Designing a nanobody against a RelE/ParE family toxin

The target is a type II toxin-antitoxin system RelE/ParE family toxin from Streptomycetaceae: MSDSWTWEYDPGRENVVGGLPPHVVAAVEHAASQLTELGRDAHEVGTGGRLRVVPVDAGAMVWFLPVETQRLIVIVRVVWAG

The starting nanobody, numbered sequentially along its chain, is: QVQLQESGGGLVQPGGSLRLSCAASGDTLSIYDVGWYRQAPGHQRELVAVKDRDGLEFYTESVKGRFTISRDNARKMVYLQMNSLKPEDTAVYYCNAFRTTPGSRYVDRDDYWGQGTQVTVSS

Predicted structure:
């Protein structure tokens, strides 16, 4: 049975990545897409508890929440080290 | 909830060292990811260092090898050891604690900041 996953920003794109350069946003969104391909296994990526933390390309760190009941990856915070 | 109070800022000569402290009160510190940010006049606040709950550390390039973030969950303290200080490190330094909790959509964000401590590096 196919259990496709999606991703989204919470609260919204502007709140999470607003003001970051386009190449940083692209790296974050690429990582988000890769996490949806892992599905449930996204819980094993990076560090932390339920809220996961992973470094991504372009010198950013991403906090994300896998929500298994909704098959959803939620991106909640991004910091960029410039 | 957590309240954060920085200390340890001051005036230092180039090449000198300072250790910033951030005292947390309220919630247990171990449930937060912690960080240090800085802001110079006329500039945006920028990331200096982050340390997550499991000990993953991340530094802005300009401070790598010179600054070290640490935490002591039992004493509810976050630290920033700053060595080999340069004039460009002059800024107000802010302590940050971040976590999420269950919320009305997916999560509420608990994002707490101190009031800052001034670091000035000049001869």
């Amino acid at each position: 049975m196919s259990d496709s996953w999606t991703w989204e920003y919470d609260p919204g794109r502007e709140n999470v990545v607003g003001g970051l350069p386009p190449h940083v946003v692209a790296a974050v969104e690429h990582a988000a897409s890769q996490l949806t391909e892992l599905g449930r296994d996204a819980h094993e990526v990076g560090t932390g508890g339920r809220l996961r933390v992973v470094p991504v390309d372009a010198g950013a760190m991403v906090w994300f929440l896998p929500v298994e009941t909704q098959r959803l990856i939620v991106i909640v915070r991004v910091v960029w080290a410039g | 909830q957590v309240q954060l109070q920085e200390s340890g800022g001051g005036l230092v000569q180039p090449g000198g060292s300072l250790r910033l402290s951030c005292a947390a009160s309220g919630d247990t510190l171990s449930i937060y990811d912690v960080g240090w940010y800085r802001q110079a006049p006329g500039h945006q606040r920028e990331l200096v260092a982050v340390k997550d709950r499991d000990g993953l550390e991340f530094y802005t390039e300009s401070v790598k090898g010179r600054f070290t973030i640490s935490r002591d969950n039992a004493r509810k303290m976050v630290y920033l050891q700053m060595n080999s200080l340069k004039p460009e490190d002059t800024a107000v330094y802010y302590c940050n604690a971040f976590r999420t909790t269950p919320g009305s959509r997916y999560v509420d964000r608990d994002d707490y900041w101190g009031q800052g401590t001034q670091v000035t590096v000049s001869s």

Every structure here is predicted, and every binding outcome is computed from those models rather than measured.

1. Problem: What do Asp52Lys and Asp54Asn do in the binder's CDR2 loop? Solution: Predicted affinity falls sharply. Asp52 hydrogen-bonds to target Thr47 and Asp54 to the backbone of target Gly48, whereas the variant cannot be placed reliably. A long, positive lysine may suit this loop poorly, though the swaps are not separated. The starting design remains the reference, the best so far, on which each new design is built.

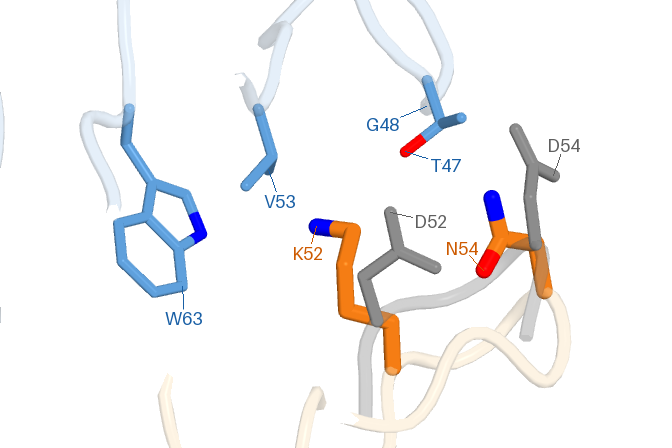
Asp52Lys and Asp54Asn near target Thr47 and Gly48, with old side chains gray, new ones orange and target residues blue. Only one of the repeated predictions is pictured each time, with dashes for its possible hydrogen bonds; some don't hold up in repeat predictions, and the text doesn't count them.

2. Problem: How does Arg109Leu fare in CDR3? Solution: It is expected to reduce affinity. Arg109 rests against target Pro11 and hydrogen-bonds to the backbone of target Val76. Leucine's side chain cannot make that bond, which may matter in this setting, but its placement is uncertain.

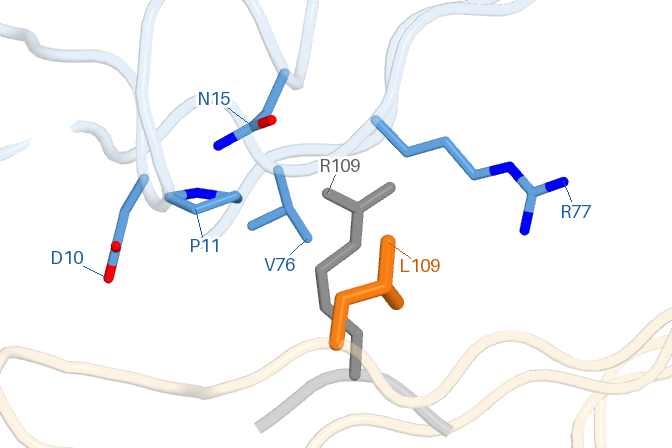
Arg109Leu near target Pro11 and Val76.

3. Problem: What follows from Asp54Val in CDR2? Solution: The swap is predicted to be neutral, so the reference stays. Valine gives up the hydrogen bond to target Gly48 and only grazes that residue, suggesting that the bond is dispensable.

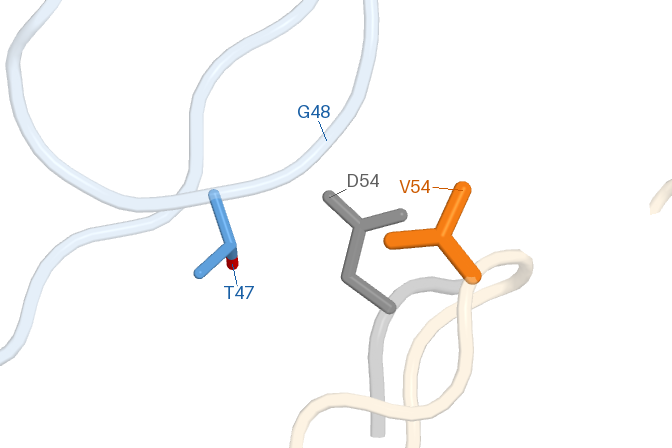
Asp54Val beside target Thr47 and Gly48.

4. Problem: What if CDR3 takes Phe98Leu and Arg105Met? Solution: Predicted affinity decreases greatly. In the reference, Phe98 lies against target Trp63 and Arg77, and Arg105 forms a salt bridge with target Glu8. No dependable complex emerges for the variant, and the missing ring, the missing charge or both could be responsible.

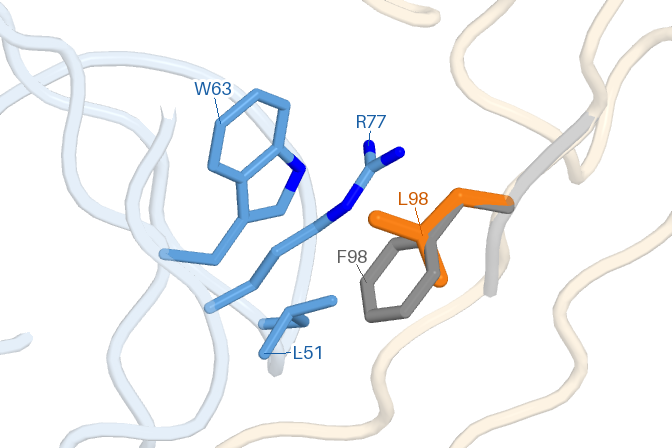
Phe98Leu overlaid on the reference pose, near target Trp63 and Arg77.

5. Problem: What is the effect of Val107Lys in CDR3? Solution: It is predicted to be strongly deleterious. Val107 makes a nonpolar contact with target Val76. The lysine design has no clear docking position, plausibly because a charge is costly to bury against that surface.

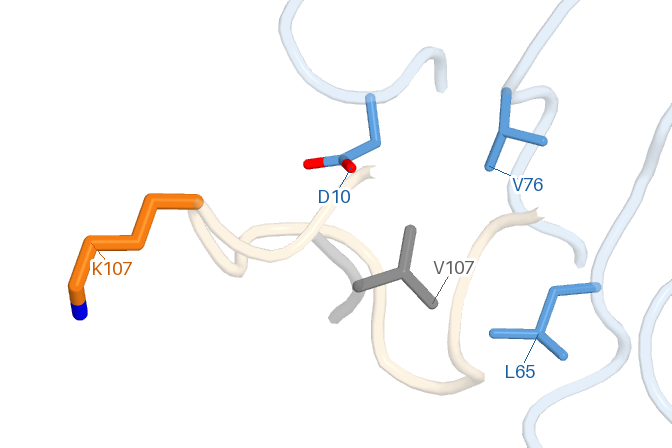
Val107Lys overlaid on the reference pose, near target Leu65 and Val76.

6. Problem: How do Phe58Gly in CDR2 and Tyr106Ser in CDR3 fare together? Solution: Predicted affinity falls steeply. Phe58 covers target Gly59, Ala60, Met61 and Ala81, while Tyr106 hydrogen-bonds to target Glu8 and lies against target Asp10, Leu72 and Val74. Removing both rings probably strips packing from two patches, and the binding mode becomes uncertain.

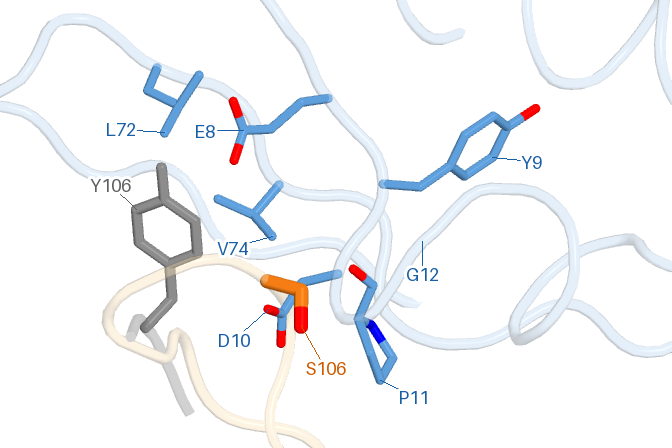
Tyr106Ser overlaid on the reference pose, near target Glu8, Leu72 and Val74.

7. Problem: What comes of Arg53Leu and Asp54Glu in CDR2? Solution: Predicted affinity holds about level, and neither swap is kept. Binder position 53 has no lasting target contact either way, and Glu54 leans on target Gly48 in place of the hydrogen bond. Both positions appear tolerant.

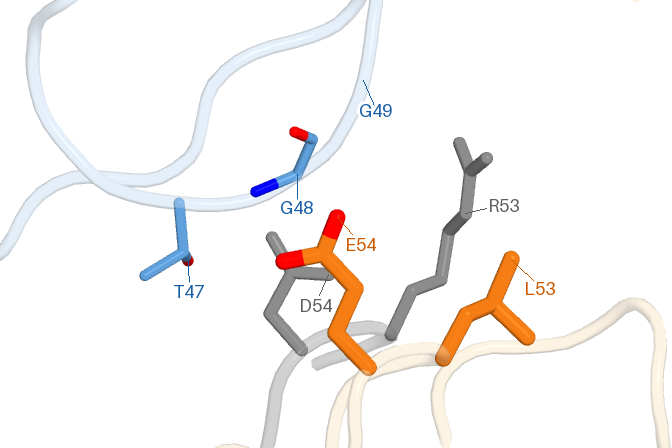
Arg53Leu and Asp54Glu near target Thr47, Gly48 and Gly49.

8. Problem: What about Phe58Val in CDR2 with Arg109Met in CDR3? Solution: The pair is expected to reduce affinity. Valine may be too short to span target Gly59, Ala60, Met61 and Ala81, and methionine cannot copy arginine's hydrogen bond to target Val76. The model is too uncertain to confirm either explanation.

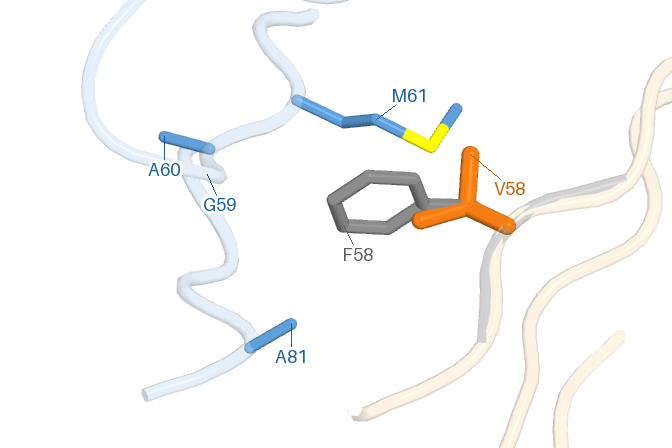
Phe58Val overlaid on the reference pose, near target Met61 and Ala81.

9. Problem: What does Phe98Val do in CDR3? Solution: It is predicted to be neutral and is not kept. Valine still meets target Arg77 but no longer target Trp63, and binder Asp52, Asp54 and Asn96 lose hydrogen bonds. New contacts may compensate: binder Asp33 forms a salt bridge with target Arg77, binder Phe58 reaches target Val79, and the backbone of binder Val107 bonds to target Asp10.

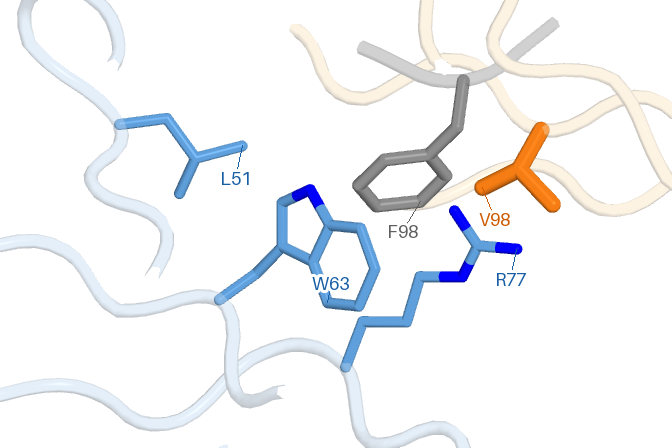
Phe98Val beside target Trp63 and Arg77.

10. Problem: Where do Asp54Asn and Tyr59Ser in CDR2 lead? Solution: Predicted affinity is essentially unchanged, so the reference stands. Asn54 only brushes target Thr47 to Gly49, and Ser59, like the tyrosine, hardly meets target Ala81. Binder Leu56 gains contact with target Val53, while binder Asp111 loses its salt bridge to target Arg77. Tolerance of Asn54 points to Lys52 as the likelier trouble in design 1.

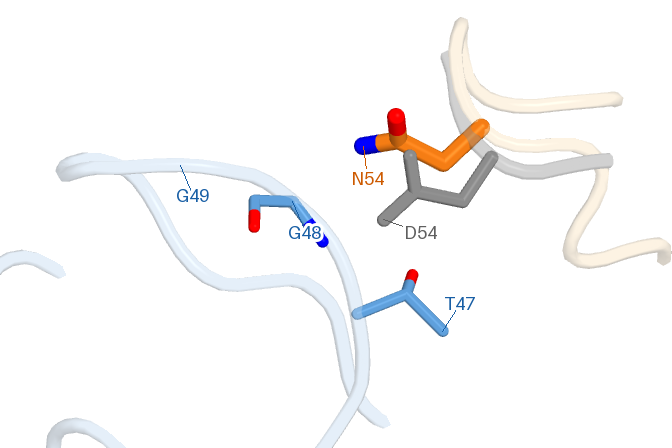
Asp54Asn beside target Thr47, Gly48 and Gly49.

11. Problem: What happens with Leu56Ile in CDR2 and Asp111Pro in CDR3? Solution: A large decrease in affinity is predicted. Leu56 touches target Thr47 and Asp111 pairs with target Arg77, but the variant finds no convincing fit. Since design 10 loses that salt bridge harmlessly, proline's backbone constraint or isoleucine's branching seems a likelier cause.

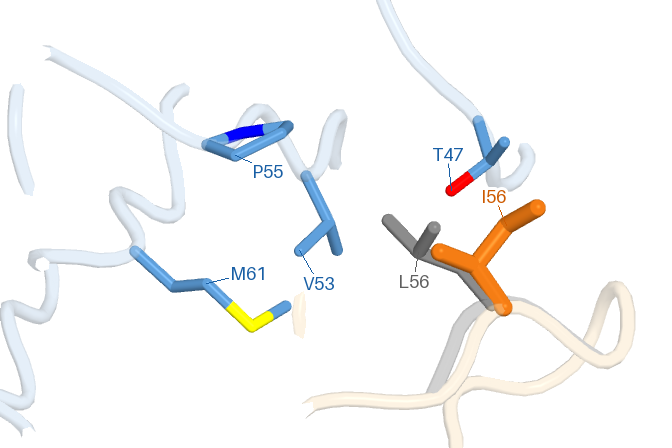
Leu56Ile overlaid on the reference pose, near target Thr47 and Val53.

12. Problem: How does the binder respond to Asp33Tyr in CDR1 and Arg105Gly in CDR3? Solution: Predicted affinity decreases. Asp33 hydrogen-bonds to target Trp63 and Arg105 pairs with target Glu8, while the new contacts are unresolved. Tyrosine may crowd its site, or glycine may cost the loop both charge and rigidity.

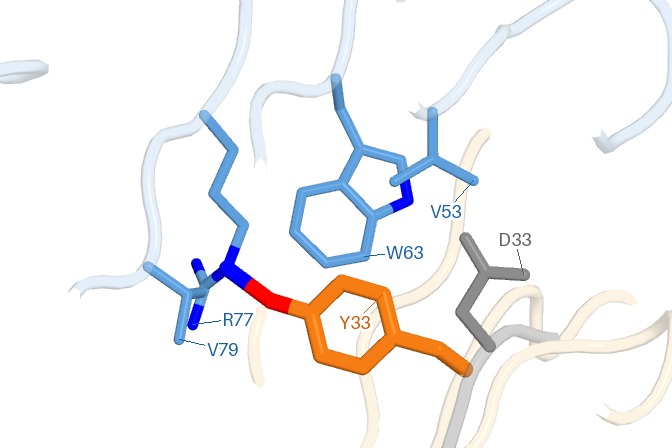
Asp33Tyr near target Trp63 and Arg77.

13. Problem: What results from Phe98Leu and Thr100Val in CDR3? Solution: The pair is predicted to be deleterious. The binder shifts, with Leu98 trading target Trp63 for Leu51 while keeping Arg77, and position 100 moving from target Leu51 to Val76. Binder Val107 gains target Leu65 and Val74, apparently too little to offset lost hydrogen bonds to target Trp63 and Thr47 and lost packing on target Ala81.

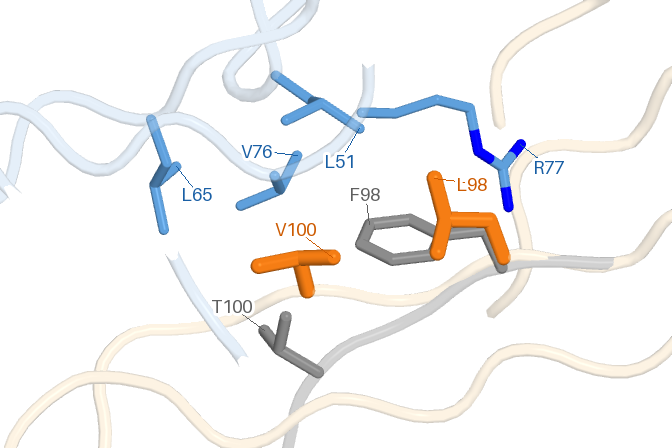
Phe98Leu and Thr100Val near target Leu51, Val76 and Arg77, with the old binder overlaid on the new pose.

14. Problem: What if Asp54Asn in CDR2 accompanies Arg105Trp in CDR3? Solution: Predicted affinity falls greatly, and no trustworthy arrangement is found. Asn54 is tolerated in design 10, so suspicion rests on the bulky, uncharged tryptophan, which cannot replace arginine's salt bridge to target Glu8.

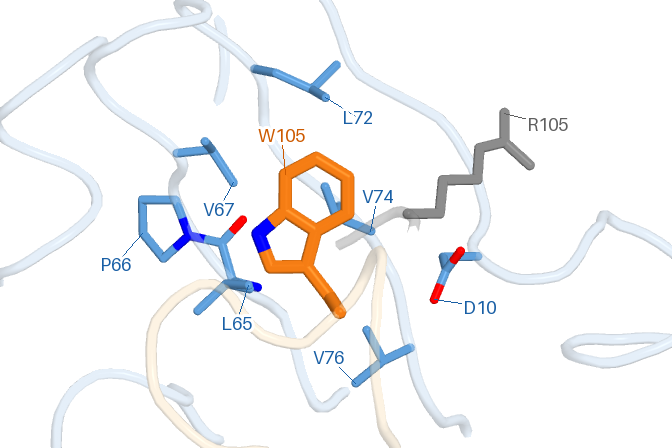
Arg105Trp overlaid on the reference pose, near target Asp10, Val67 and Leu72.

15. Problem: How does Asp52His fare in CDR2? Solution: Predicted affinity rises. Histidine replaces the hydrogen bond to target Thr47 with packing against target Thr47 and Val53, and binder Leu56 gains target Pro55. A compact ring seems to suit this partly nonpolar spot, even though binder Asp111 loses its salt bridge. This design becomes the reference.

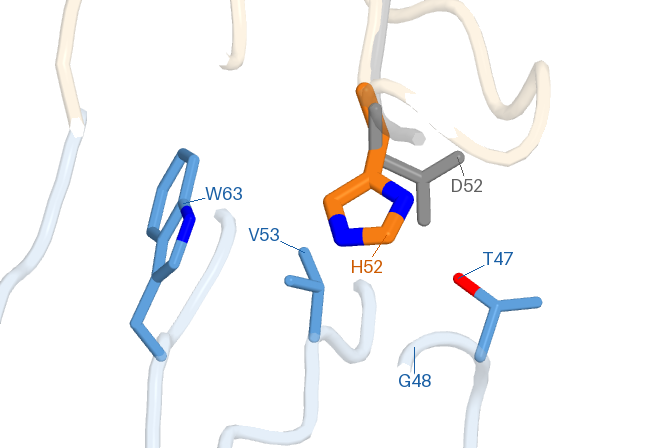
Asp52His beside target Thr47 and Val53.

16. Problem: What do Thr100Glu and Arg109Leu do in CDR3? Solution: They are expected to enhance affinity, and both join the reference. Glu100 keeps the contact with target Leu51. Leu109 exchanges target Pro11 and hydrogen bonds to the target backbone at Asp10 and Val76 for packing against target Val76 and Arg77. Elsewhere, binder Asp54 bonds to target Thr47, binder Glu61 pairs backbones with target Ala81, and binder Val107 reaches target Leu65, while some packing on target Ala81 and a hydrogen bond to target Arg77 disappear. Arg109Leu alone lowers predicted affinity in design 2, so its effect probably depends on Glu100, His52 or both.

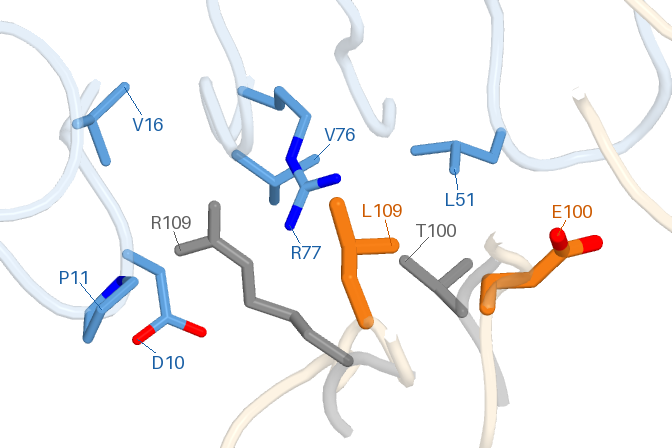
Thr100Glu and Arg109Leu near target Leu51, Val76 and Arg77.

17. Problem: What follows from His52Tyr in CDR2 and Glu100Ser in CDR3? Solution: The design is predicted to be strongly deleterious. His52 sits against target Thr47 and Val53, and Glu100 against target Leu51, but their replacements cannot be located with confidence. Tyrosine may be too large or serine too small.

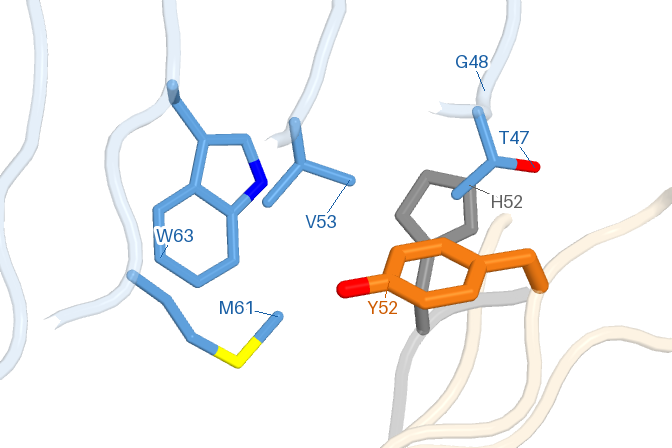
His52Tyr near target Thr47, Val53 and Trp63.

18. Problem: What is the effect of Phe58Met and Tyr59Phe in CDR2? Solution: Predicted affinity increases, making this the reference. Met58 keeps the ring's contacts with target Ala60, Met61, Val79, Trp80 and Ala81 but leaves target Gly59, and Phe59 still only skims target Ala81. Flexible methionine may fit more comfortably, but the contacts do not explain the gain, and neither swap is tested alone.

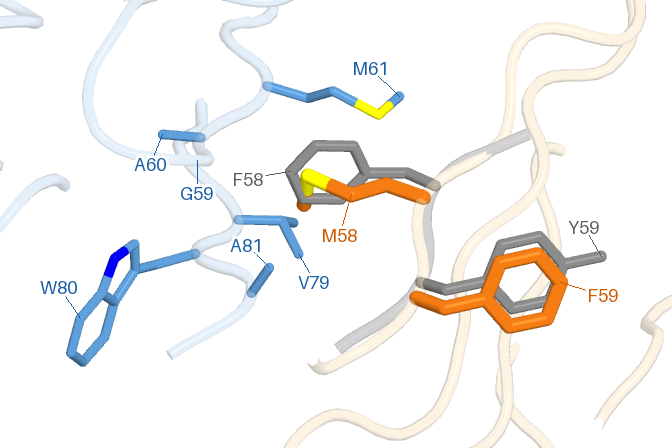
Phe58Met and Tyr59Phe near target Met61, Trp80 and Ala81.

19. Problem: What comes of Phe59Tyr in CDR2 with Tyr106Lys in CDR3? Solution: Predicted affinity decreases sharply. Binder position 59 stays marginal, but Lys106 holds none of tyrosine's contacts with target Asp10, Val67, Leu72 and Val74, and binder Arg105 loses its salt bridges to target Glu8 and Asp10. Binder Asn96 and Val107 gain contacts, apparently too little to make up for the ring, whose loss is the likelier cause.

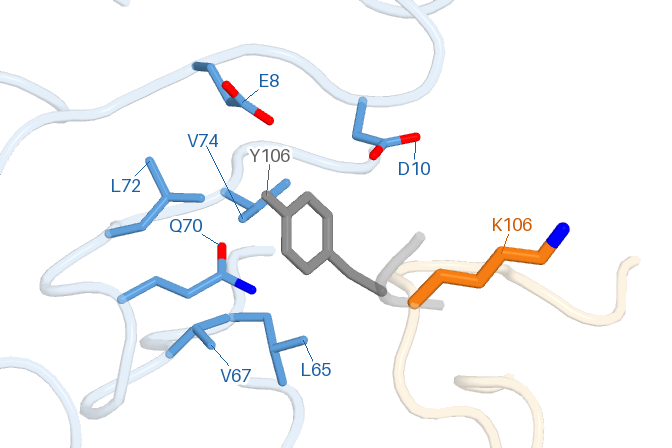
Tyr106Lys near target Asp10, Val67, Leu72 and Val74.

The best overall is design 18, which carries Asp52His, Phe58Met, Tyr59Phe, Thr100Glu and Arg109Leu. Its interface is modelled with confidence, and its predicted affinity is far above that of the start.

Its sequence is: QVQLQESGGGLVQPGGSLRLSCAASGDTLSIYDVGWYRQAPGHQRELVAVKHRDGLEMFTESVKGRFTISRDNARKMVYLQMNSLKPEDTAVYYCNAFRETPGSRYVDLDDYWGQGTQVTVSS

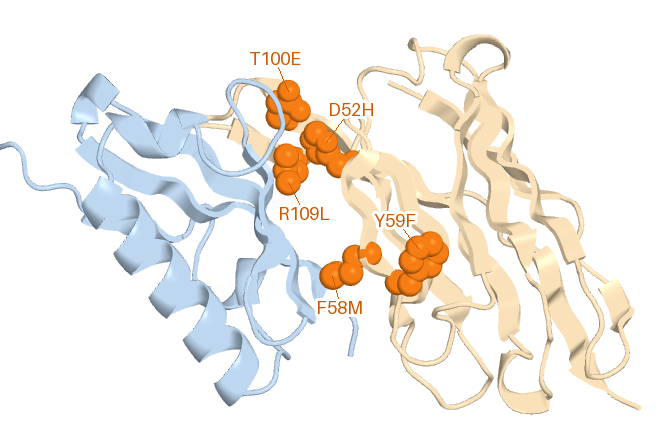
The whole final complex, with the target pale blue, the binder pale orange and side chains that differ from the start as orange spheres.

The predictions favor a binder that covers the target's nonpolar strand residues with both CDR2 and CDR3. In CDR2, that means a compact histidine at 52 against target Thr47 and Val53, with Val50, Leu56 and a long nonpolar side chain at 58 around target Met61. Binder positions 53, 54 and 59 appear permissive.

In CDR3, they favor a positive Arg105 facing target Glu8 and Asp10, an aromatic Tyr106 over target Val67, Leu72 and Val74, and a nonpolar Val107. Binder position 98 accepts phenylalanine or valine against target Arg77, and binder Leu109 is favored in the company of Glu100 and His52. Binder Asp33 and Asp111 add polar links to target Trp63 and Arg77.

The clearest thing to avoid in the binder is lysine at 107. Paired swaps also argue, less directly, against lysine or tyrosine at 52, a small residue at 58, proline at 111, and giving up the charge at 105 or the ring at 106.